How can one binder meet both exposed hydrocarbon and a cluster of negative charges? This site on an Immunity 51 family protein from Flammeovirgaceae offers aromatic and aliphatic side chains alongside aspartates and glutamates, which are costly to strip of water. The binder is a nanobody.

Target sequence: MKTSKDLNIPENLQEIISKEEYWEDDQFFPLNISITYGYDGDKSYTSYQISFEPEDAFEEINNIIRELKGEVSGYEWEVLIRKYLELKDPKLEEYTNGDSEWETCVLWITSEDFFRKLLDHTIEVTINHALAYKLLS

Starting nanobody: EVQLVESGGGLVQTGDSLRLSCAASGSDLSNLIVAWFRQAPGKQRELVARVNRGGKTKYADFAKVRFTISRDTAKQTVYLQMSSLRPEDTAVYYCAVADGLNPYWGQGTQVTVSS

Modelled complex:
């Protein structure tokens, strides 16, 4: 099973982002990992993003969401992941930002260490059907 | 275990068409997400196209008009039809499938488009 230890952020990340606006990793396909720079007023920061479309995968979890919430969306997946984070790592949940849309779940963080934890937790949610059921009940 | 073998790459001229094939063994493609990625020299690997279990497709911006992904579950084969090829399409093209979070990758097939 892949974990965040398999995520190898390149040493020349700044050069890549300067040329291409972002760096993406495809090792966790169908999860997408993207790193870019952002600004909050005058301050720059590094944005570490995980995103996925629920229709692409995770049908067992999708079925649980449909049963308990009526529809599957990126928004409902963000809710599920945040409930998991509240249980397992509330500090991480506090630092996790959302940018989800109907078709796409999008979460991002400005700390690499926190992002690696977010990635590992997200992976767990995608495979732990019993916990997903419990969290959404 | 899924094994993927790409074929159909080669040297072509600007404006040509080319169809890449990806033969799969070890699992039924009808229940998997299938995709094509490419990696040009000195660039990061990027998604070209994917099709999910329900048949919904998604294309990178550069591919939306010129490329078509499809699958033939009877032949257990994924295709990438490429038309109006350009030198910037030169890359190694990889077939990928995913069963949950377990992605399987082919070895890649080289496409070289000369002016």
């Amino acid at each position: 099973m892949k974990t965040s230890k398999d995520l190898n952020i390149p040493e020349n990340l700044q050069e890549i982002i300067s040329k291409e606006e972002y760096w993406e990793d495809d090792q966790f396909f169908p999860l997408n990992i993207s790193i870019t720079y952002g600004y909050d007023g005058d301050k720059s920061y590094t944005s570490y993003q995980i995103s996925f479309e629920p229709e692409d995968a995770f049908e067992e979890i999708n079925n649980i969401i449909r049963e308990l919430k009526g529809e599957v969306s990126g928004y409902e997946w963000e809710v599920l992941i945040r409930k998991y984070l509240e249980l397992k790592d509330p500090k991480l949940e506090e630092y996790t930002n959302g940018d989800s849309e109907w078709e796409t779940c999008v979460l991002w963080i400005t700390s690499e260490d926190f992002f690696r934890k977010l990635l590992d937790h997200t992976i767990e949610v995608t495979i732990n059907h019993a916990l997903a059921y419990k969290l959404l009940s | 275990e899924v094994q993927l073998v790409e074929s159909g790459g080669g040297l072509v001229q600007t404006g040509d068409s080319l169809r890449l094939s990806c033969a799969a063994s070890g699992s039924d493609l009808s229940n998997l997400i299938v995709a094509w990625f490419r990696q040009a020299p000195g660039k990061q690997r990027e998604l070209v196209a994917r099709v999910n279990r329900g048949g919904k497709t998604k294309y990178a911006d550069f591919a939306k008009v010129r490329f078509t992904i499809s699958r033939d579950t009877a032949k257990q084969t994924v295709y990438l039809q490429m038309s109006s090829l350009r030198p910037e399409d030169t890359a190694v093209y990889y077939c990928a499938v995913a069963d949950g979070l377990n992605p399987y990758w082919g070895q890649g097939t080289q496409v070289t488009v000369s002016s």

All structures and binding changes here are computed predictions, not experimental observations. Numbering runs sequentially along each chain, without an antibody scheme. Every substitution is in the nanobody, and each mutant is made from the template, the best design so far.

Problem 1. What do I33V in CDR1 and N52D and K56N in CDR2 do together?

Solution. Predicted affinity is much lower. Valine keeps isoleucine's contacts with target F29 and D56. However, binder N52's hydrogen bond to the target E55 backbone gives way to a carboxylate near target E55 and D56, and binder K56's salt bridges to target E55 and E103 vanish. Repulsion and lost charge pairing are plausible causes.

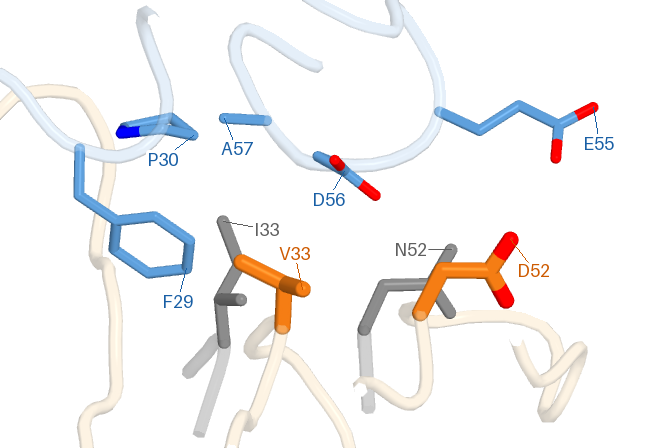
I33V and N52D near target F29, E55 and D56, with old side chains gray, new ones orange and target residues blue. Each close-up shows one of several predicted models, with close polar atoms joined by dashes; the text counts only contacts that most of the models share.

Problem 2. How does A35V in CDR1 fare alone?

Solution. It is predicted to be very harmful. Valine lies against target F29 as alanine does, but the binder's framework F37 loses contact with that ring. The extra bulk probably disturbs a close fit.

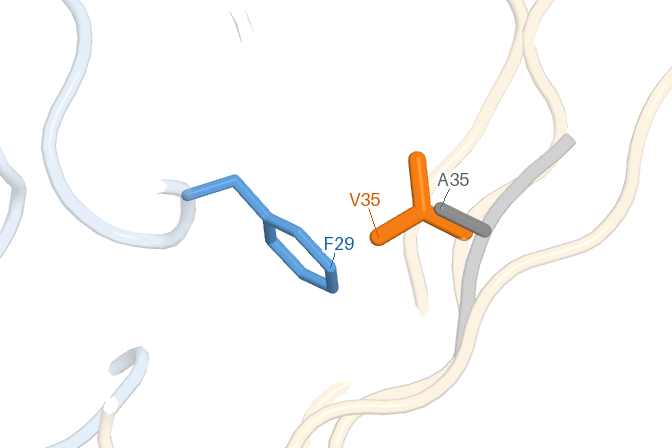
A35V beside target F29.

Problem 3. What follows from I33V, R50F in CDR2 and L101I in CDR3?

Solution. Predicted affinity is far lower. Phenylalanine touches target F29 and D56 but cannot reproduce arginine's salt bridge to D56, although binder K58 gains one. Binder V33 loses target D56, and binder K56 loses target E103. Position 101 still meets target L31, F58 and I123, so the cost may lie around the acids.

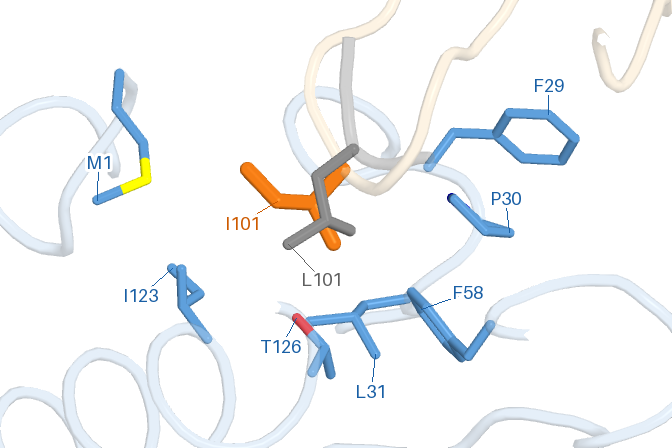
L101I among target L31, F58 and I123.

Problem 4. What about A98G with G100I, both in CDR3?

Solution. The pair is predicted to be strongly harmful. Without its methyl group, position 98 only grazes target F29. Position 100 trades faint contacts with target F29 and P30 for an equally faint one with I127, apparently little compensation.

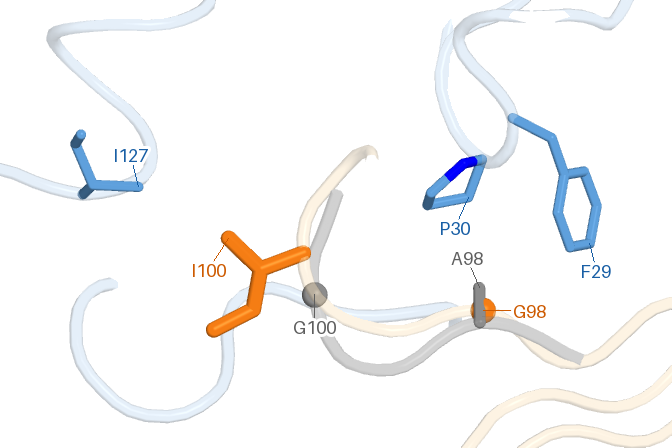
A98G and G100I with target F29, P30 and I127.

Problem 5. How does a mutant combining A35F with CDR2's N52A and K58N compare?

Solution. Its predicted affinity is much lower, and no reliable binding pose emerges. Phenylalanine may crowd target F29, while the other substitutions remove side chains that bond to the target's E55 backbone and E53 carboxylate.

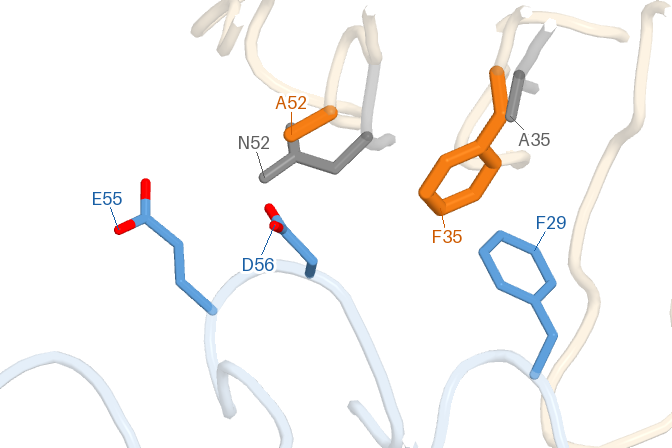
A35F and N52A with target F29, E55 and D56.

Problem 6. What does I33L do by itself?

Solution. Predicted affinity is higher, and this mutant replaces the starting design as the template. Both isomers touch target F29 and D56, so the contacts alone do not explain the gain. Leucine branches farther from the backbone and may simply fit better.

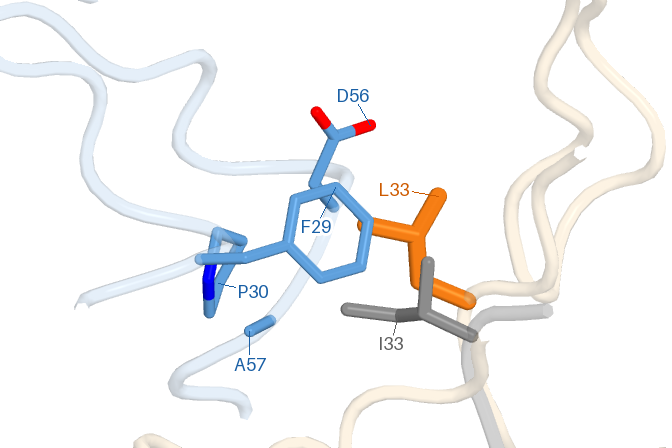
I33L near target F29, P30 and D56.

Problem 7. What happens with L33H and R50Q?

Solution. They are predicted to be very harmful, leaving the pose uncertain. A polar ring replaces the leucine against target F29, and neutral glutamine cannot keep the template's salt bridges from R50 to target E53 and D56. Either could be responsible.

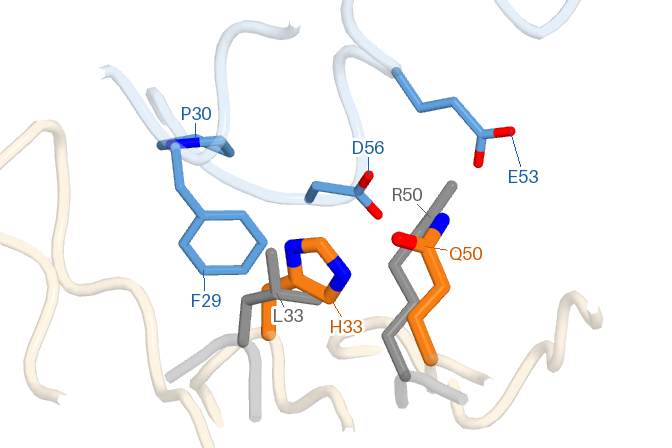
L33H and R50Q with target F29, E53 and D56.

Problem 8. How do L33P and the CDR3 substitutions G100M and P103K fare?

Solution. Predicted affinity is far lower, and new contacts cannot be assigned with confidence. Binder L33 and P103, which both rest on target F29, are replaced, and losing glycine may restrict CDR3's shape.

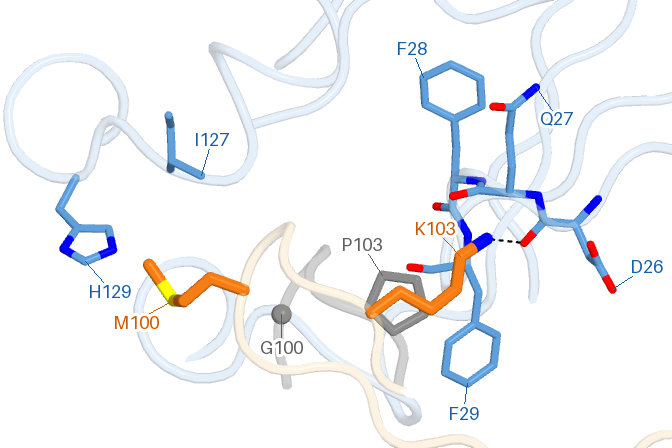
G100M and P103K near target D26, F29 and I127.

Problem 9. What is the effect of L33N, K56L and P103V?

Solution. This set is predicted to be severely harmful. The nanobody sits differently: positions 33 and 103 leave target F29, with asparagine hydrogen-bonding to target Y75 and valine touching target Y75 and W102. Position 56 loses its salt bridge to target E103. The shift suggests that the original arrangement is destabilized.

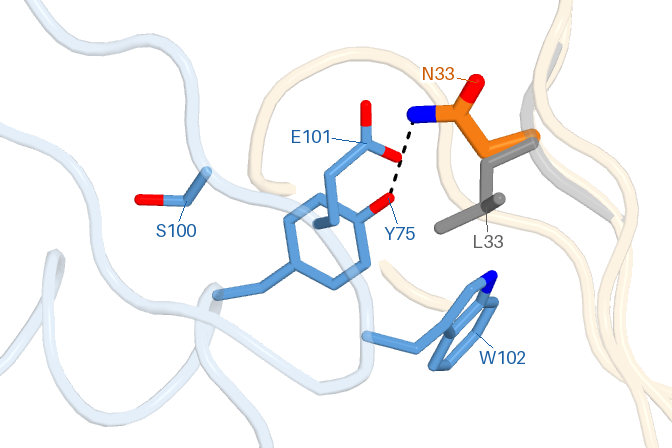
L33N with target Y75 and W102, the old binder overlaid on the new pose.

Problem 10. Do A35S and G100A change anything?

Solution. Predicted affinity is much lower. Serine still meets target F29, and alanine, like glycine, only brushes target F29, P30 and F58. Binder P103, however, loses F29. A hydroxyl beside the ring or an altered CDR3 backbone could be the cause.

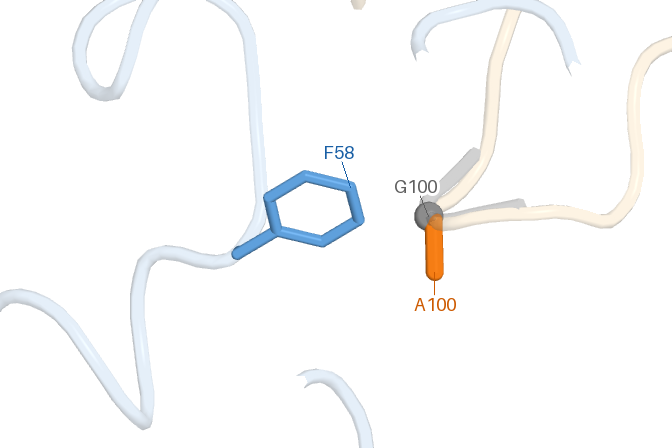
G100A beside target F58.

Problem 11. What comes of R50H with K56R?

Solution. The combination is predicted to be harmful. Arginine at 56 keeps lysine's bridge to target E103 and adds E53 and E55, but histidine at 50 gives up the bridges to target E53 and D56. Pairing elsewhere seemingly cannot make up for binder R50.

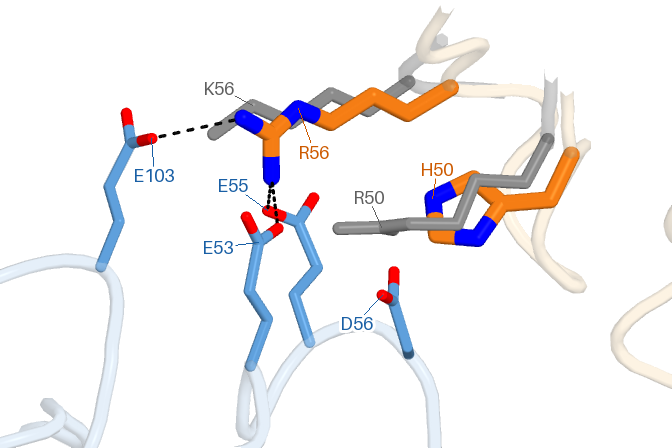
R50H and K56R among target E53, E55, D56 and E103.

Problem 12. How does R50I with N52D compare?

Solution. Predicted affinity is far lower, with no dependable pose. The mutant removes the arginine paired with target E53 and D56 and adds an acid nearby, which likely makes CDR2 a poor electrostatic match.

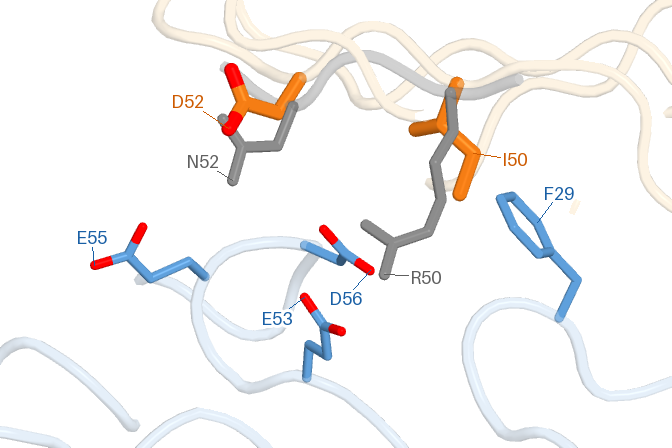
R50I and N52D with target E53, E55 and D56.

Problem 13. What do N52R and R53K in CDR2 do alongside P103G?

Solution. Together they are predicted to be helpful, and all three enter the template. Where asparagine only skims target E55 and D56, arginine lies against both and forms salt bridges with target E53 and D56. Binder K53 preserves a bridge to target E59. Glycine largely releases target F29, but binder A96 now reaches it, and binder L101 gains target P30 and T126. The added charge is an appealing explanation, though no mutant isolates it.

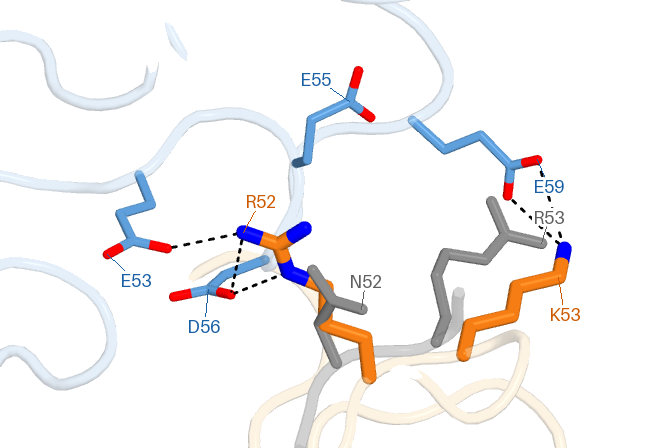
N52R and R53K near target E53, E55, D56 and E59.

Problem 14. What results from L33M, G100L and G103R?

Solution. Predicted affinity is much lower, and the pose is unresolved. Leucine's fit against target F29, P30 and D56 may be lost, and large side chains replacing two glycines may crowd F29.

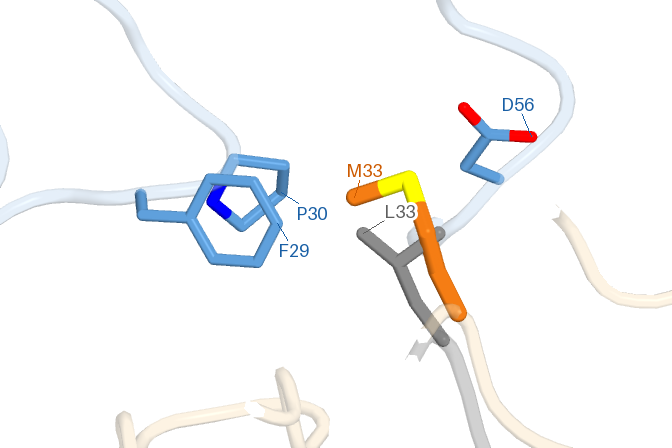
L33M beside target F29, P30 and D56.

Problem 15. How do D28I in CDR1 and L101Y fare?

Solution. They are predicted to be harmless but no real help, so the template stays. Position 28 makes no lasting target contact either way. Tyrosine gains target F28, I127 and a hydrogen bond to the K2 backbone, but loses leucine's contacts with target P30, F58 and T126, perhaps an even trade.

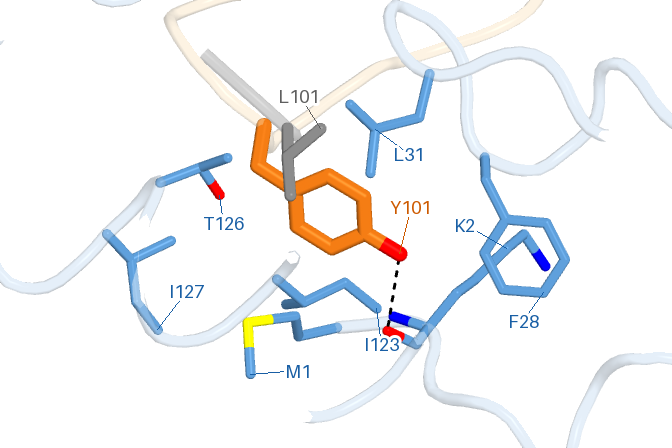
L101Y among target K2, F28, L31 and I127.

Problem 16. What about L33I, T57I in CDR2 and G100P?

Solution. This mutant has far lower predicted affinity and no trustworthy pose. It reverses the earlier leucine substitution, and proline may distort CDR3 near target F29 and P30. Binder T57 has no stable target contact to lose.

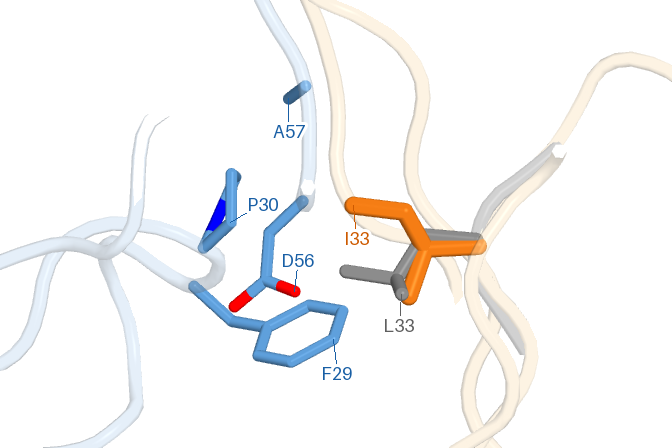
L33I near target F29, P30 and D56.

Problem 17. What happens when L101Y accompanies S30G in CDR1?

Solution. Predicted affinity is about the same, and the template is kept. Position 30 has no consistent target partner before or after. Tyrosine again bonds to the target K2 backbone and touches M1, I123 and I127, while several of leucine's contacts disappear.

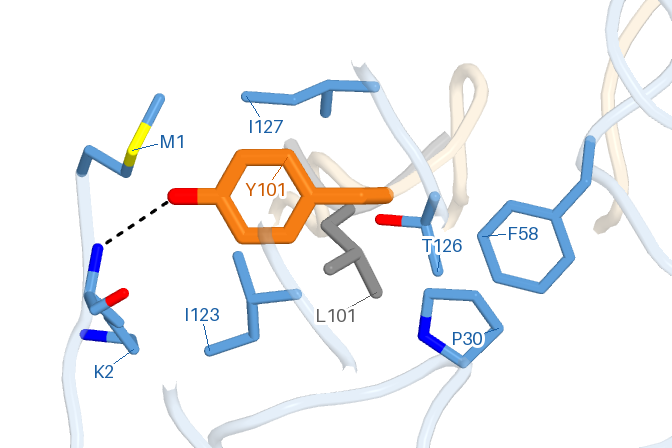
L101Y with target M1, K2, I123 and I127.

Problem 18. And when L101Y accompanies its CDR3 neighbor N102P?

Solution. Predicted affinity is higher, and both join the template. Tyrosine again trades target P30, F58 and T126 for F28, I127 and the K2 hydrogen bond. Proline rests on target M1, which asparagine hardly reaches, and binder G103 gains a backbone-to-backbone hydrogen bond with target F29. Since the other L101Y mutants change little, proline probably makes the difference, perhaps by shaping the loop, though it may need the tyrosine.

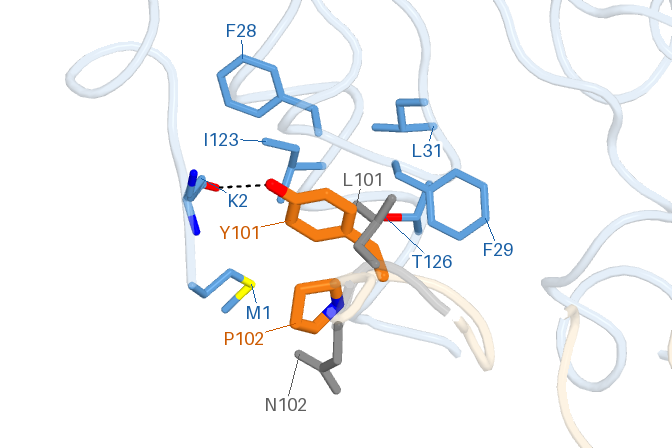
L101Y and N102P among target M1, K2, F28 and F29.

This last template is the best design, with much higher predicted affinity than the start. It carries I33L, N52R, R53K, L101Y, N102P and P103G, and its interface is modelled with confidence.

Final nanobody: EVQLVESGGGLVQTGDSLRLSCAASGSDLSNLLVAWFRQAPGKQRELVARVRKGGKTKYADFAKVRFTISRDTAKQTVYLQMSSLRPEDTAVYYCAVADGYPGYWGQGTQVTVSS

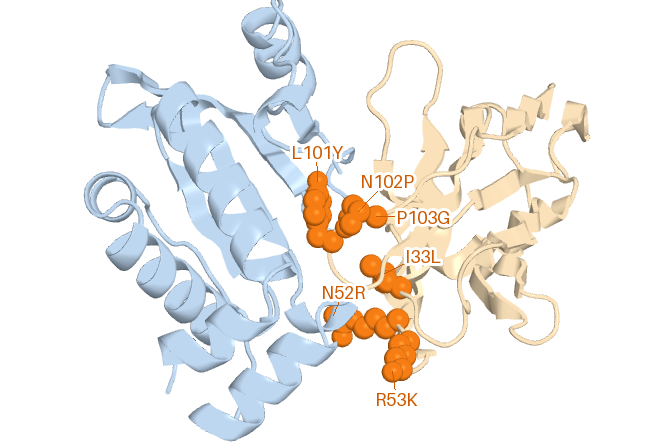
The final complex, with the target pale blue, the binder pale orange and side chains that differ from the start as orange spheres.

The predictions favor a close nonpolar fit around target F29, built from leucine at binder position 33, small alanines at 35, 96 and 98, and framework F37 and W105. They favor positive charge facing target E53 and D56, supplied by binder R50, R52 and K58. In the framework, R45 pairs with target D26, and Q44 bonds to the backbone of target Y22 and E24. Near target M1, L31, I123 and I127, they prefer tyrosine at 101 together with proline at 102.

They disfavor extra bulk at binder position 35. Judging only from combined substitutions, they also argue against replacing R50 or G100, putting an acid at 52, or placing a polar residue or proline at 33.